# Fitting a nanobody to a DUF5640 domain

This site on a DUF5640 domain-containing protein from Bacilli poses a mixed chemical problem. Its strands present aromatic and aliphatic side chains, while acids, amides and backbone groups lie close by. A binder has to cover the greasy surface without stranding polar groups away from water and hydrogen-bond partners.

Target sequence: MSCFAFFTIFLLTACGASTQDNLQSQKWNVVATNGEAYTASFGQDTITFTFAGISMGFSYSIDGDVLTMERQDSDEGPISFNIEKNSDEYTFTAQTEDVKDQYGDLTLSEAK

Starting nanobody: QVKLEESGGGSVQTGGSLRLTCAASGRIYRTYSMGWFRQAPGKEREFVSGIIQLGGGIGYADSVKGRFTISRDNAKNTVDLQMNSLKPEDTAIYYCAAFRVTRGGISLEGVAYWGQGTQVTVSS

A model of the two together, with the target as the first chain:
């Protein structure tokens, strides 16, 4: 989320790092409430998840505090999470019961 | 009620082919990674192939790469294992499994549900 300064000028439309910039800045360890654990890397427009050495790419976008991601070559619809930052971690909360049943809520912590 | 049901096992000569099918309940199919493990006589149960639930990524054990193909059918809630170029060392009981990938990777500890198993026998 962009930080807003005392006055609005074009050079200050993005004060500090956005959520997307922060997510892009490093790799993340992901722990899901469904018991799964994997890693995530955020590129410009693609997330790469790696499960036991198996990597999968998703297109994604962030609008406000909502992450939406999907596979381009699948009949499956988009998957959406609400984003919350807690200190050095992010929580992705499933927007629907179906997404939560399938994927859980996600906690992202810095990968070292 | 039966959560996972395998079919398609049997006997075949070396070089032959078999196709295994696992039918899962809709909830299990949607919420778990699905795949196949096998247990040869006198050996521990081992991972053969699986489809990761999130994103559908596919993994194979090194011993079966290029010979086995896993696939899924979302309309039928089934996972198939096409086994080609079978060898005597592929002889085993094959188990369908619904599993989670944990920090330990793909392992027996992550399996939530097992099928009954189906025998595959490959004669020389």
């Amino acid at each position: 989320m962009s930080c807003f300064a005392f006055f609005t000028i074009f050079l200050l439309t993005a004060c500090g790092a956005s959520t997307q910039d922060n997510l892009q800045s490093q790799k993340w360890n992901v722990v899901a409430t469904n018991g799964e654990a994997y890693t995530a890397s955020f590129g410009q427009d693609t997330i790469t998840f790696t499960f036991a050495g198996i990597s999968m790419g998703f297109s994604y976008s962030i609008d406000g505090d909502v992450l939406t991601m999907e596979r381009q070559d699948s009949d499956e619809g988009p998957i959406s999470f609400n984003i919350e930052k807690n200190s050095d971690e992010y929580t992705f909360t499933a927007q629907t019961e179906d997404v939560k049943d399938q994927y859980g809520d996600l906690t992202l912590s810095e990968a070292k | 009620q039966v959560k996972l049901e395998e079919s398609g096992g049997g006997s075949v000569q070396t070089g032959g082919s078999l196709r295994l099918t696992c039918a899962a309940s809709g909830r299990i199919y949607r919420t778990y990674s699905m795949g196949w493990f096998r247990q040869a006589p006198g050996k521990e149960r081992e991972f053969v192939s699986g489809i990761i639930q999130l994103g559908g990524g596919i993994g194979y054990a090194d011993s079966v790469k290029g010979r086995f193909t896993i696939s899924r059918d979302n309309a039928k809630n089934t996972v198939d294992l096409q086994m080609n170029s079978l060898k005597p060392e592929d002889t085993a009981i094959y188990y369908c499994a619904a599993f989670r990938v944990t920090r330990g990777g793909i392992s027996l500890e992550g399996v939530a549900y097992w099928g009954q198993g189906t025998q595959v026998t490959v004669s020389s």

Residues are numbered sequentially along each chain, not by an antibody scheme. All structures and binding effects are computed rather than measured, and may be mistaken. Each design makes one replacement in the running best, which is initially the starting nanobody.

## CDR3 and CDR2 against the target's strands

The first design is p.Arg100Asp. The binder's Arg100, in CDR3, hydrogen-bonds to the backbone of target Asn34 and lies against Asn34 and Glu36. The prediction is that binding is far down. No reliable bound arrangement emerges. Aspartate cannot donate that hydrogen bond, and probably brings an unwelcome negative charge toward Glu36.

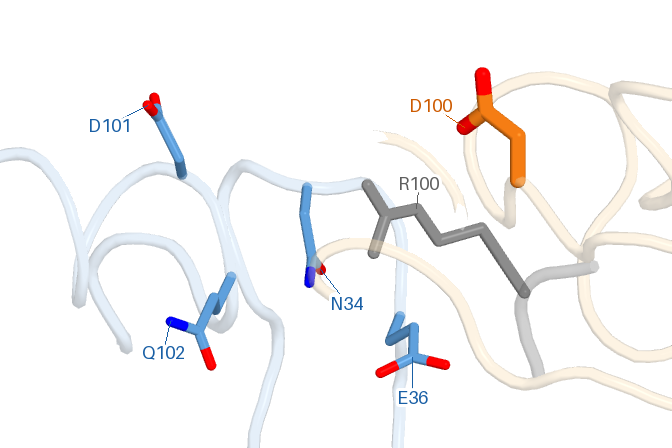
p.Arg100Asp laid onto the earlier design's pose, with the old side chain gray, the new one orange and target residues, including Asn34 and Glu36, blue. Only one of the repeated predictions is pictured each time, with dashes for its possible hydrogen bonds; the text goes by what most predictions agree on, which may be fewer bonds.

In CDR2, p.Gly55Asn replaces a glycine that grazes target Met56, Phe58 and Arg71. With it, predicted binding appears greatly diminished. The complex becomes uncertain, perhaps because a side chain crowds the target or disturbs a turn that needs glycine.

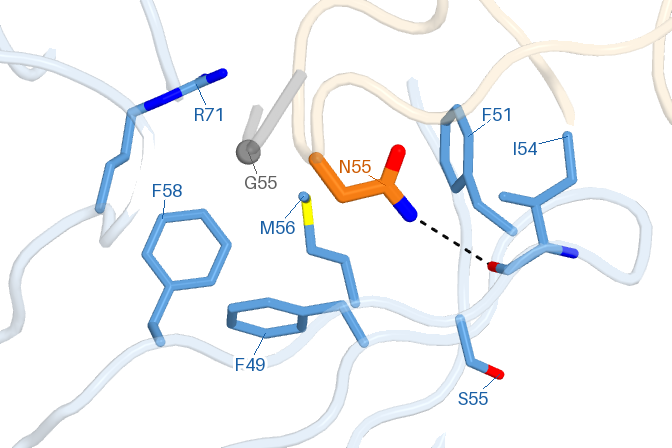
p.Gly55Asn near target Met56, Phe58 and Arg71.

Next, p.Gly55Leu puts a hydrophobic side chain at the same spot beside target Met56 and Phe58. It is likely a large setback. Again the binder cannot be placed with confidence. Leucine suits these neighbours chemically, so space or backbone shape seems to matter more than polarity.

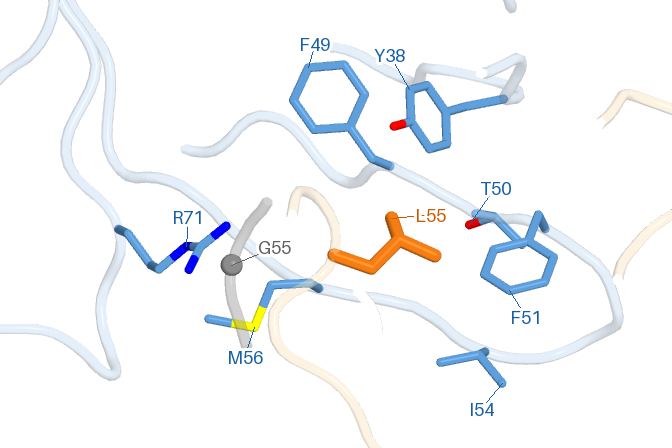
p.Gly55Leu near target Phe51, Met56 and Arg71.

Back in CDR3, p.Gly105Trp replaces a glycine in faint contact with target Ala52. In this binder, it is predicted to reduce binding sharply. No dependable pose results. The indole may be too bulky, or the loop may need glycine's flexibility.

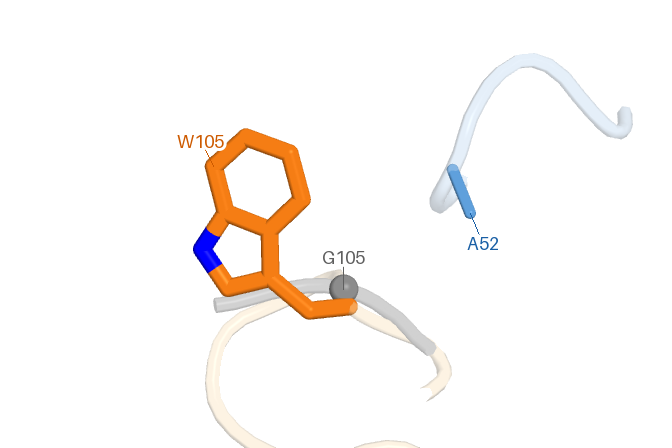
p.Gly105Trp beside target Ala52.

With p.Arg100Ser, a small neutral residue replaces the arginine that reaches target Asn34 and Glu36. Modelled binding is far worse, and the binder's placement is unresolved. Since serine fares poorly too, charge repulsion alone cannot account for the position's sensitivity. Arginine's reach, hydrogen bonding and positive charge may all contribute.

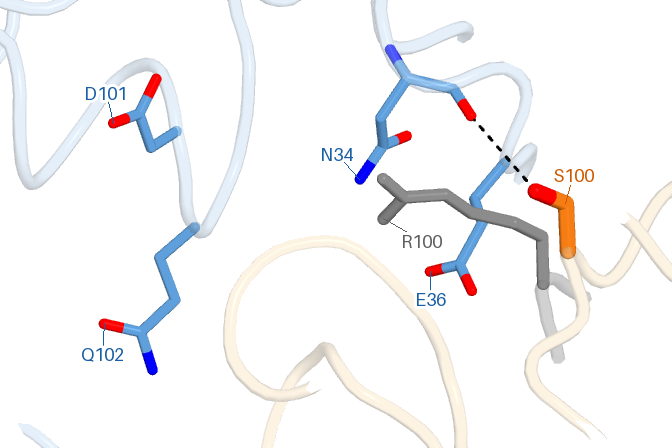
p.Arg100Ser near target Asn34 and Glu36.

Another CDR3 arginine changes in p.Arg103Thr. This one only brushes target Val31 and Ala37. With threonine in place, the binder is expected to bind about the same. A faint contact with Ala37 remains, suggesting that this arginine contributes little. The replacement is not kept.

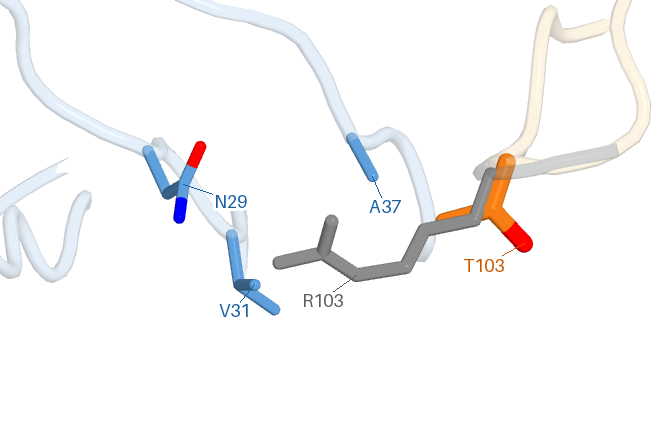
p.Arg103Thr near target Val31 and Ala37.

The design p.Gly105Thr puts a modest, branched side chain on the glycine beside target Ala52. The computed call is that binding is down. The loss is milder than with tryptophan, though the pose is again uncertain. Bulk may aggravate a more basic need for glycine's backbone freedom.

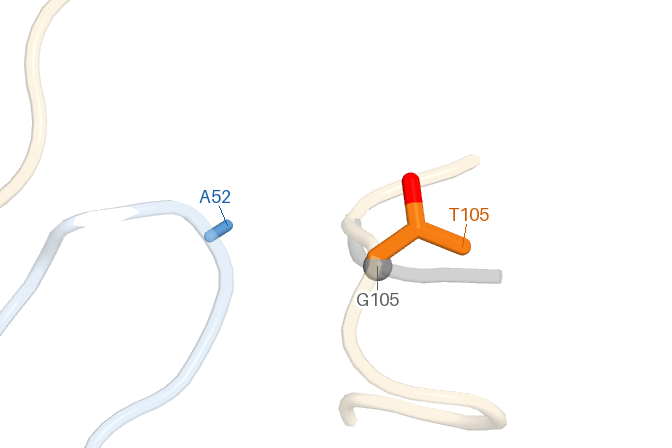
p.Gly105Thr beside target Ala52.

## CDR1 at the helix, and the far end of CDR2

In CDR1, p.Arg30His replaces an arginine resting against Gln102 in the target's helix. Predicted binding appears essentially unaffected. Histidine makes only glancing contact with Gln102, so close packing there seems dispensable. Arg30 stays.

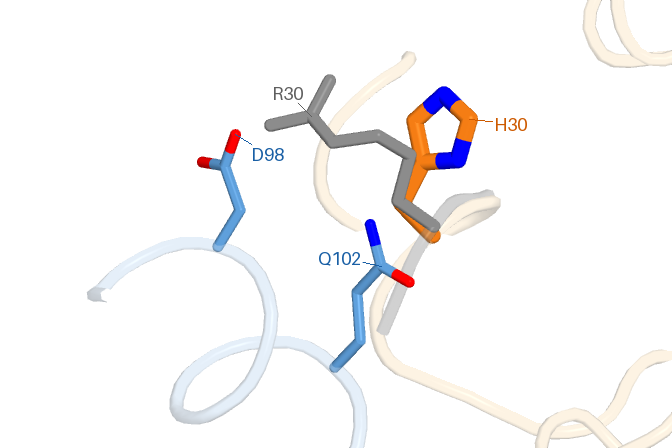
p.Arg30His near target Asp98 and Gln102.

At the end of CDR2, p.Gly59Pro replaces a glycine that skims target Ile54. It is likely a major setback. No credible complex is obtained. Proline restricts the backbone and removes an amide hydrogen, which could distort the strand supporting the loop.

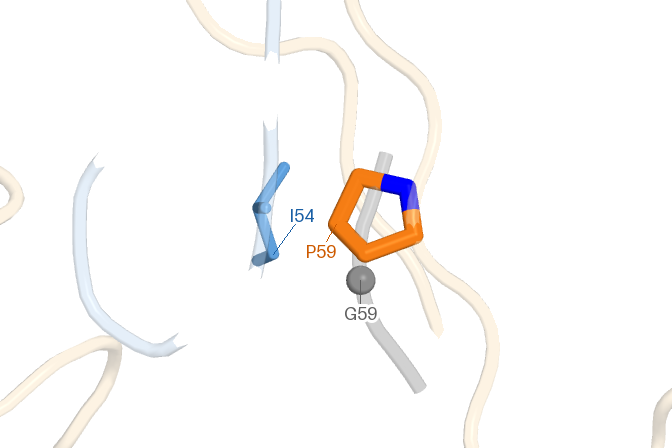
p.Gly59Pro near target Ile54.

With p.Arg30Phe, an aromatic ring replaces the arginine lying against target Gln102. This is not predicted to alter binding appreciably. Like histidine, phenylalanine just brushes Gln102, so positive charge seems unnecessary here in this design. It is not adopted.

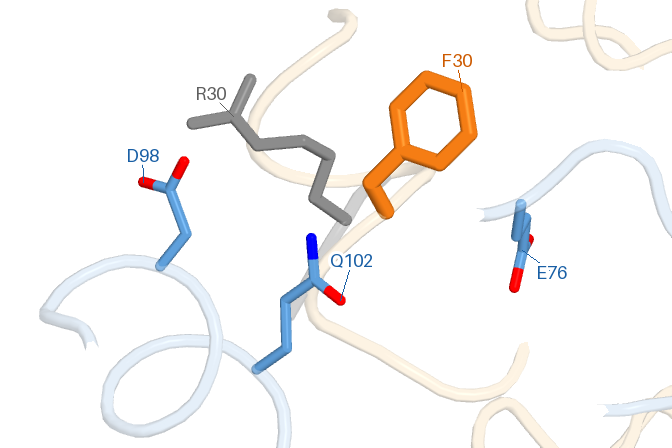
p.Arg30Phe with target Glu76, Asp98 and Gln102.

The replacement p.Ile58Met changes a CDR2 residue in marginal contact with target Ile54. Under it, predicted binding is better, and this design becomes the running best. Methionine's contact with Ile54 is equally marginal, so the contacts do not explain the gain. An unbranched side chain might let the loop settle differently.

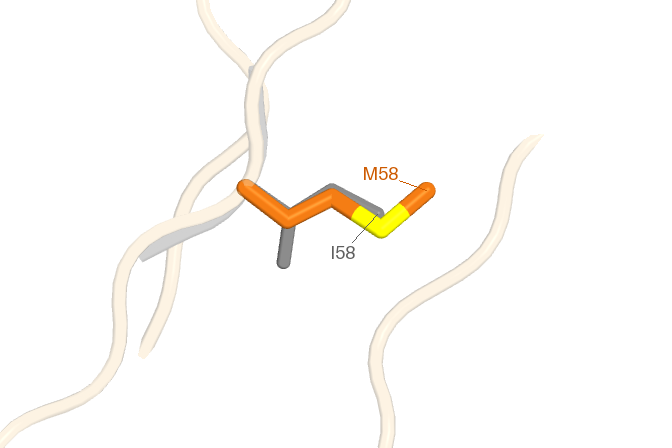
p.Ile58Met, with no target residue close enough to be drawn.

## The CDR2 tip and neighbouring CDR1

In the running best, the binder's Gly55 makes a backbone hydrogen bond to target Arg71, and p.Gly55Asp puts an acid there. With it in place, the binder is expected to bind far worse. No trustworthy pose remains, despite the possibility of pairing with Arg71. Amide, hydrocarbon and acid all fare alike, which points to a need for glycine itself.

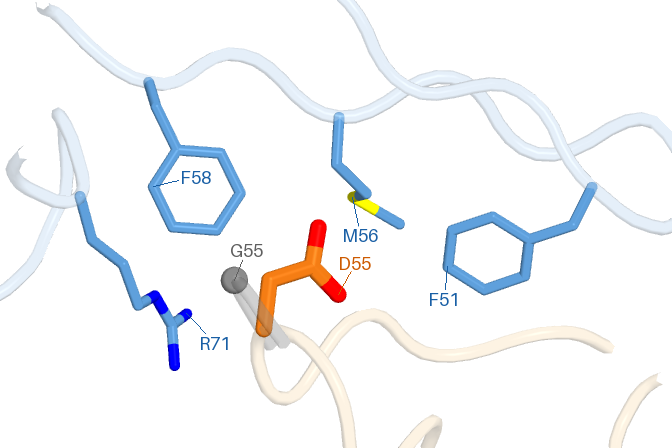
p.Gly55Asp near target Met56, Phe58 and Arg71.

The design p.Gln53Asn shortens a CDR2 amide by one carbon. Binder Gln53 hydrogen-bonds to target Gln102 in the starting design, but in the running best it leans on target Tyr103. Here the prediction is that binding is up. Asn53 hydrogen-bonds to the backbone of Gln102, plausibly because the shorter chain holds its amide at a suitable distance. It is carried forward with Met58.

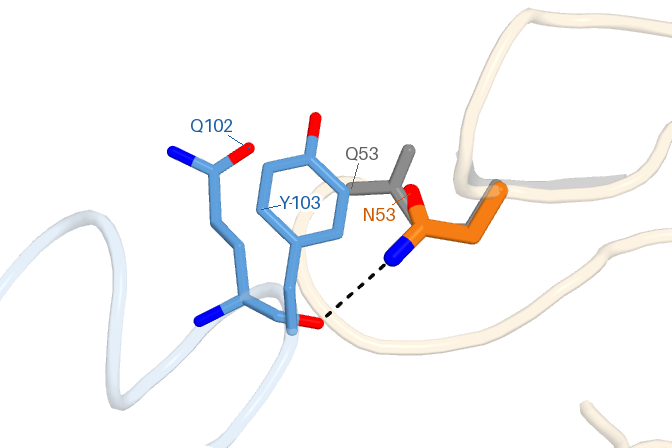
p.Gln53Asn beside target Gln102 and Tyr103.

Binder Arg30 now forms a salt bridge with target Asp98, and p.Arg30Asn substitutes a short, neutral amide. In its presence, modelled binding appears greatly diminished. The bridge is gone, leaving a faint contact with Gln102. Histidine and phenylalanine were tolerated before this bridge appeared, so the loss may reflect either the changed context or asparagine's smaller size.

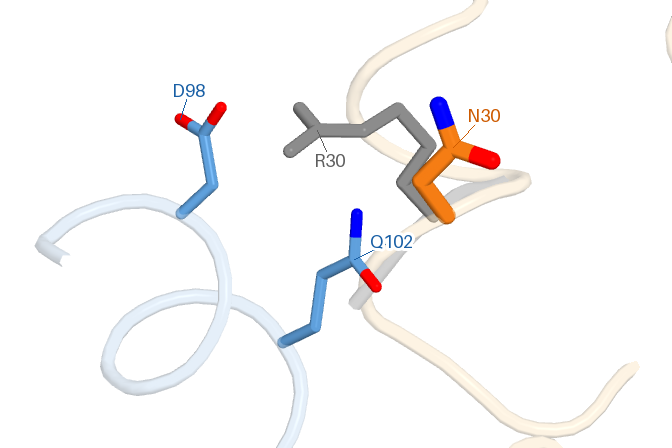
p.Arg30Asn near target Asp98 and Gln102.

In CDR2, p.Gly57Asp replaces a glycine that lightly touches target Ile54 and Met56. It is likely a severe setback. The binder has no well-defined placement. A carboxylate would be costly to bury against these nonpolar residues, though losing glycine's flexibility could also be responsible.

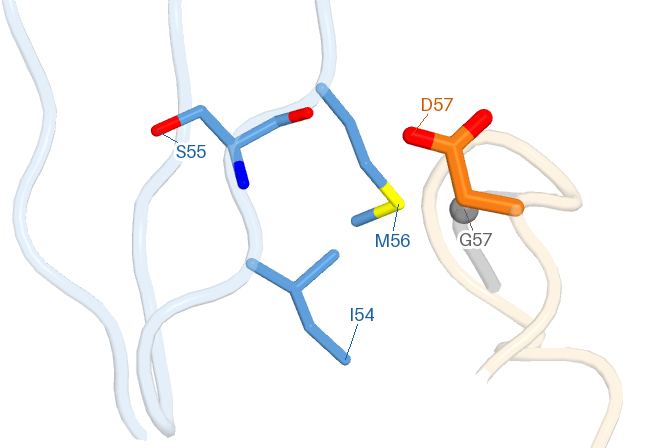
p.Gly57Asp near target Ile54, Ser55 and Met56.

In CDR1, p.Ser33Asn lengthens a serine that only just reaches target Glu36. In this binder, it is predicted to boost binding. Asn33 forms a hydrogen bond to Glu36, probably because its amide extends a donor farther than serine's hydroxyl can. This design becomes the running best.

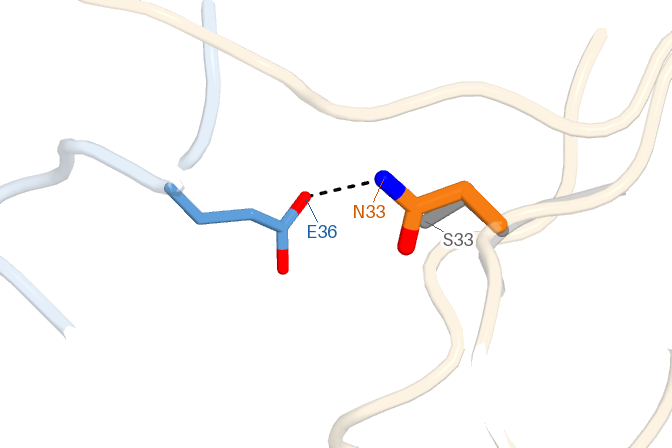
p.Ser33Asn beside target Glu36.

The replacement p.Thr31Ile removes the hydroxyl from a CDR1 residue nestled against target Asp101. Under it, computed binding is about unchanged. Isoleucine grazes Asp101 and Gln102, and this polar patch seems to offer little reward for extra hydrocarbon. Thr31 stays.

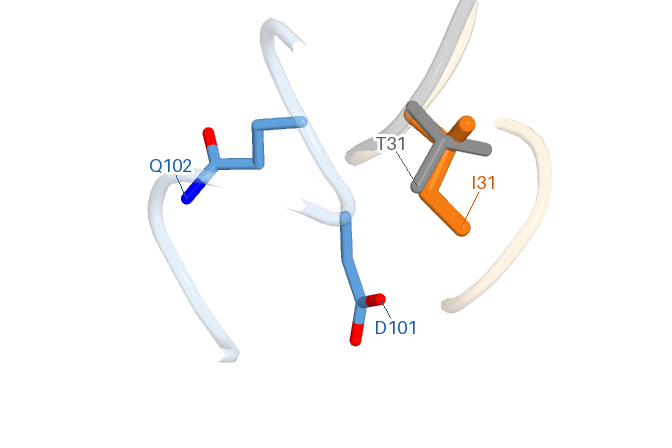
p.Thr31Ile near target Asp101 and Gln102.

## The assembled interface

The best design overall is p.Ser33Asn+p.Gln53Asn+p.Ile58Met. It is predicted to bind far better than the starting nanobody, and its interface is modelled with confidence.

Final sequence: QVKLEESGGGSVQTGGSLRLTCAASGRIYRTYNMGWFRQAPGKEREFVSGIINLGGGMGYADSVKGRFTISRDNAKNTVDLQMNSLKPEDTAIYYCAAFRVTRGGISLEGVAYWGQGTQVTVSS

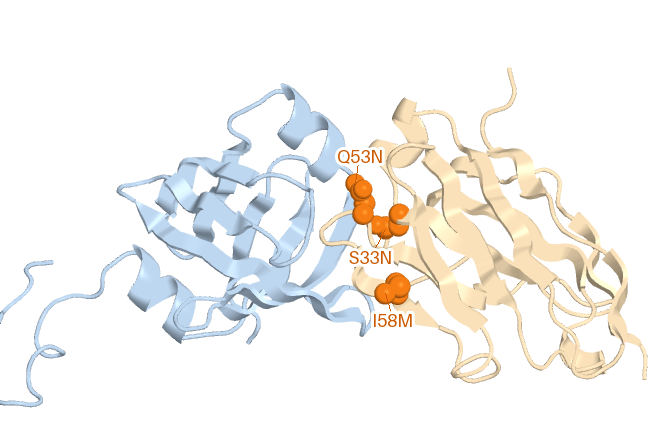
The whole final complex, with the target pale blue, the binder pale orange and the side chains that differ from the start as orange spheres.

## What this target wants from a binder

The predictions favor a hydrophobic centre ringed by well-placed hydrogen bonds. Binder Leu54 sits among target Tyr38, Phe49, Phe51, Phe58 and Tyr103, with binder Ile52 against target Phe51 and Ile54. Binder Val101 meets Phe51 and uses its backbone to hydrogen-bond with target Glu36 and Ala37. Binder Ile106 covers target Ala52, and framework Arg72 pairs with target Glu76. None of these binder residues is varied, so their roles rest on the modelled structure alone.

Among the binder positions tested, the predictions favor arginine at 100 for target Asn34 and Glu36, asparagine at 33 for Glu36, and asparagine at 53 for the Gln102 backbone. Methionine is preferred at 58, for reasons that remain unclear. Positions 31 and 103 tolerate the replacements tried. Position 30 accepts rings in the starting design, but arginine is the safer choice once it can pair with target Asp98.

The predictions argue against shortening Arg100, putting asparagine at 30, or replacing the binder's glycines at 55, 57, 59 and 105, with the evidence broadest at 55. These glycines make only light or backbone contacts, yet every replacement tried lowers predicted binding, so a sparse contact should not be read as spare room.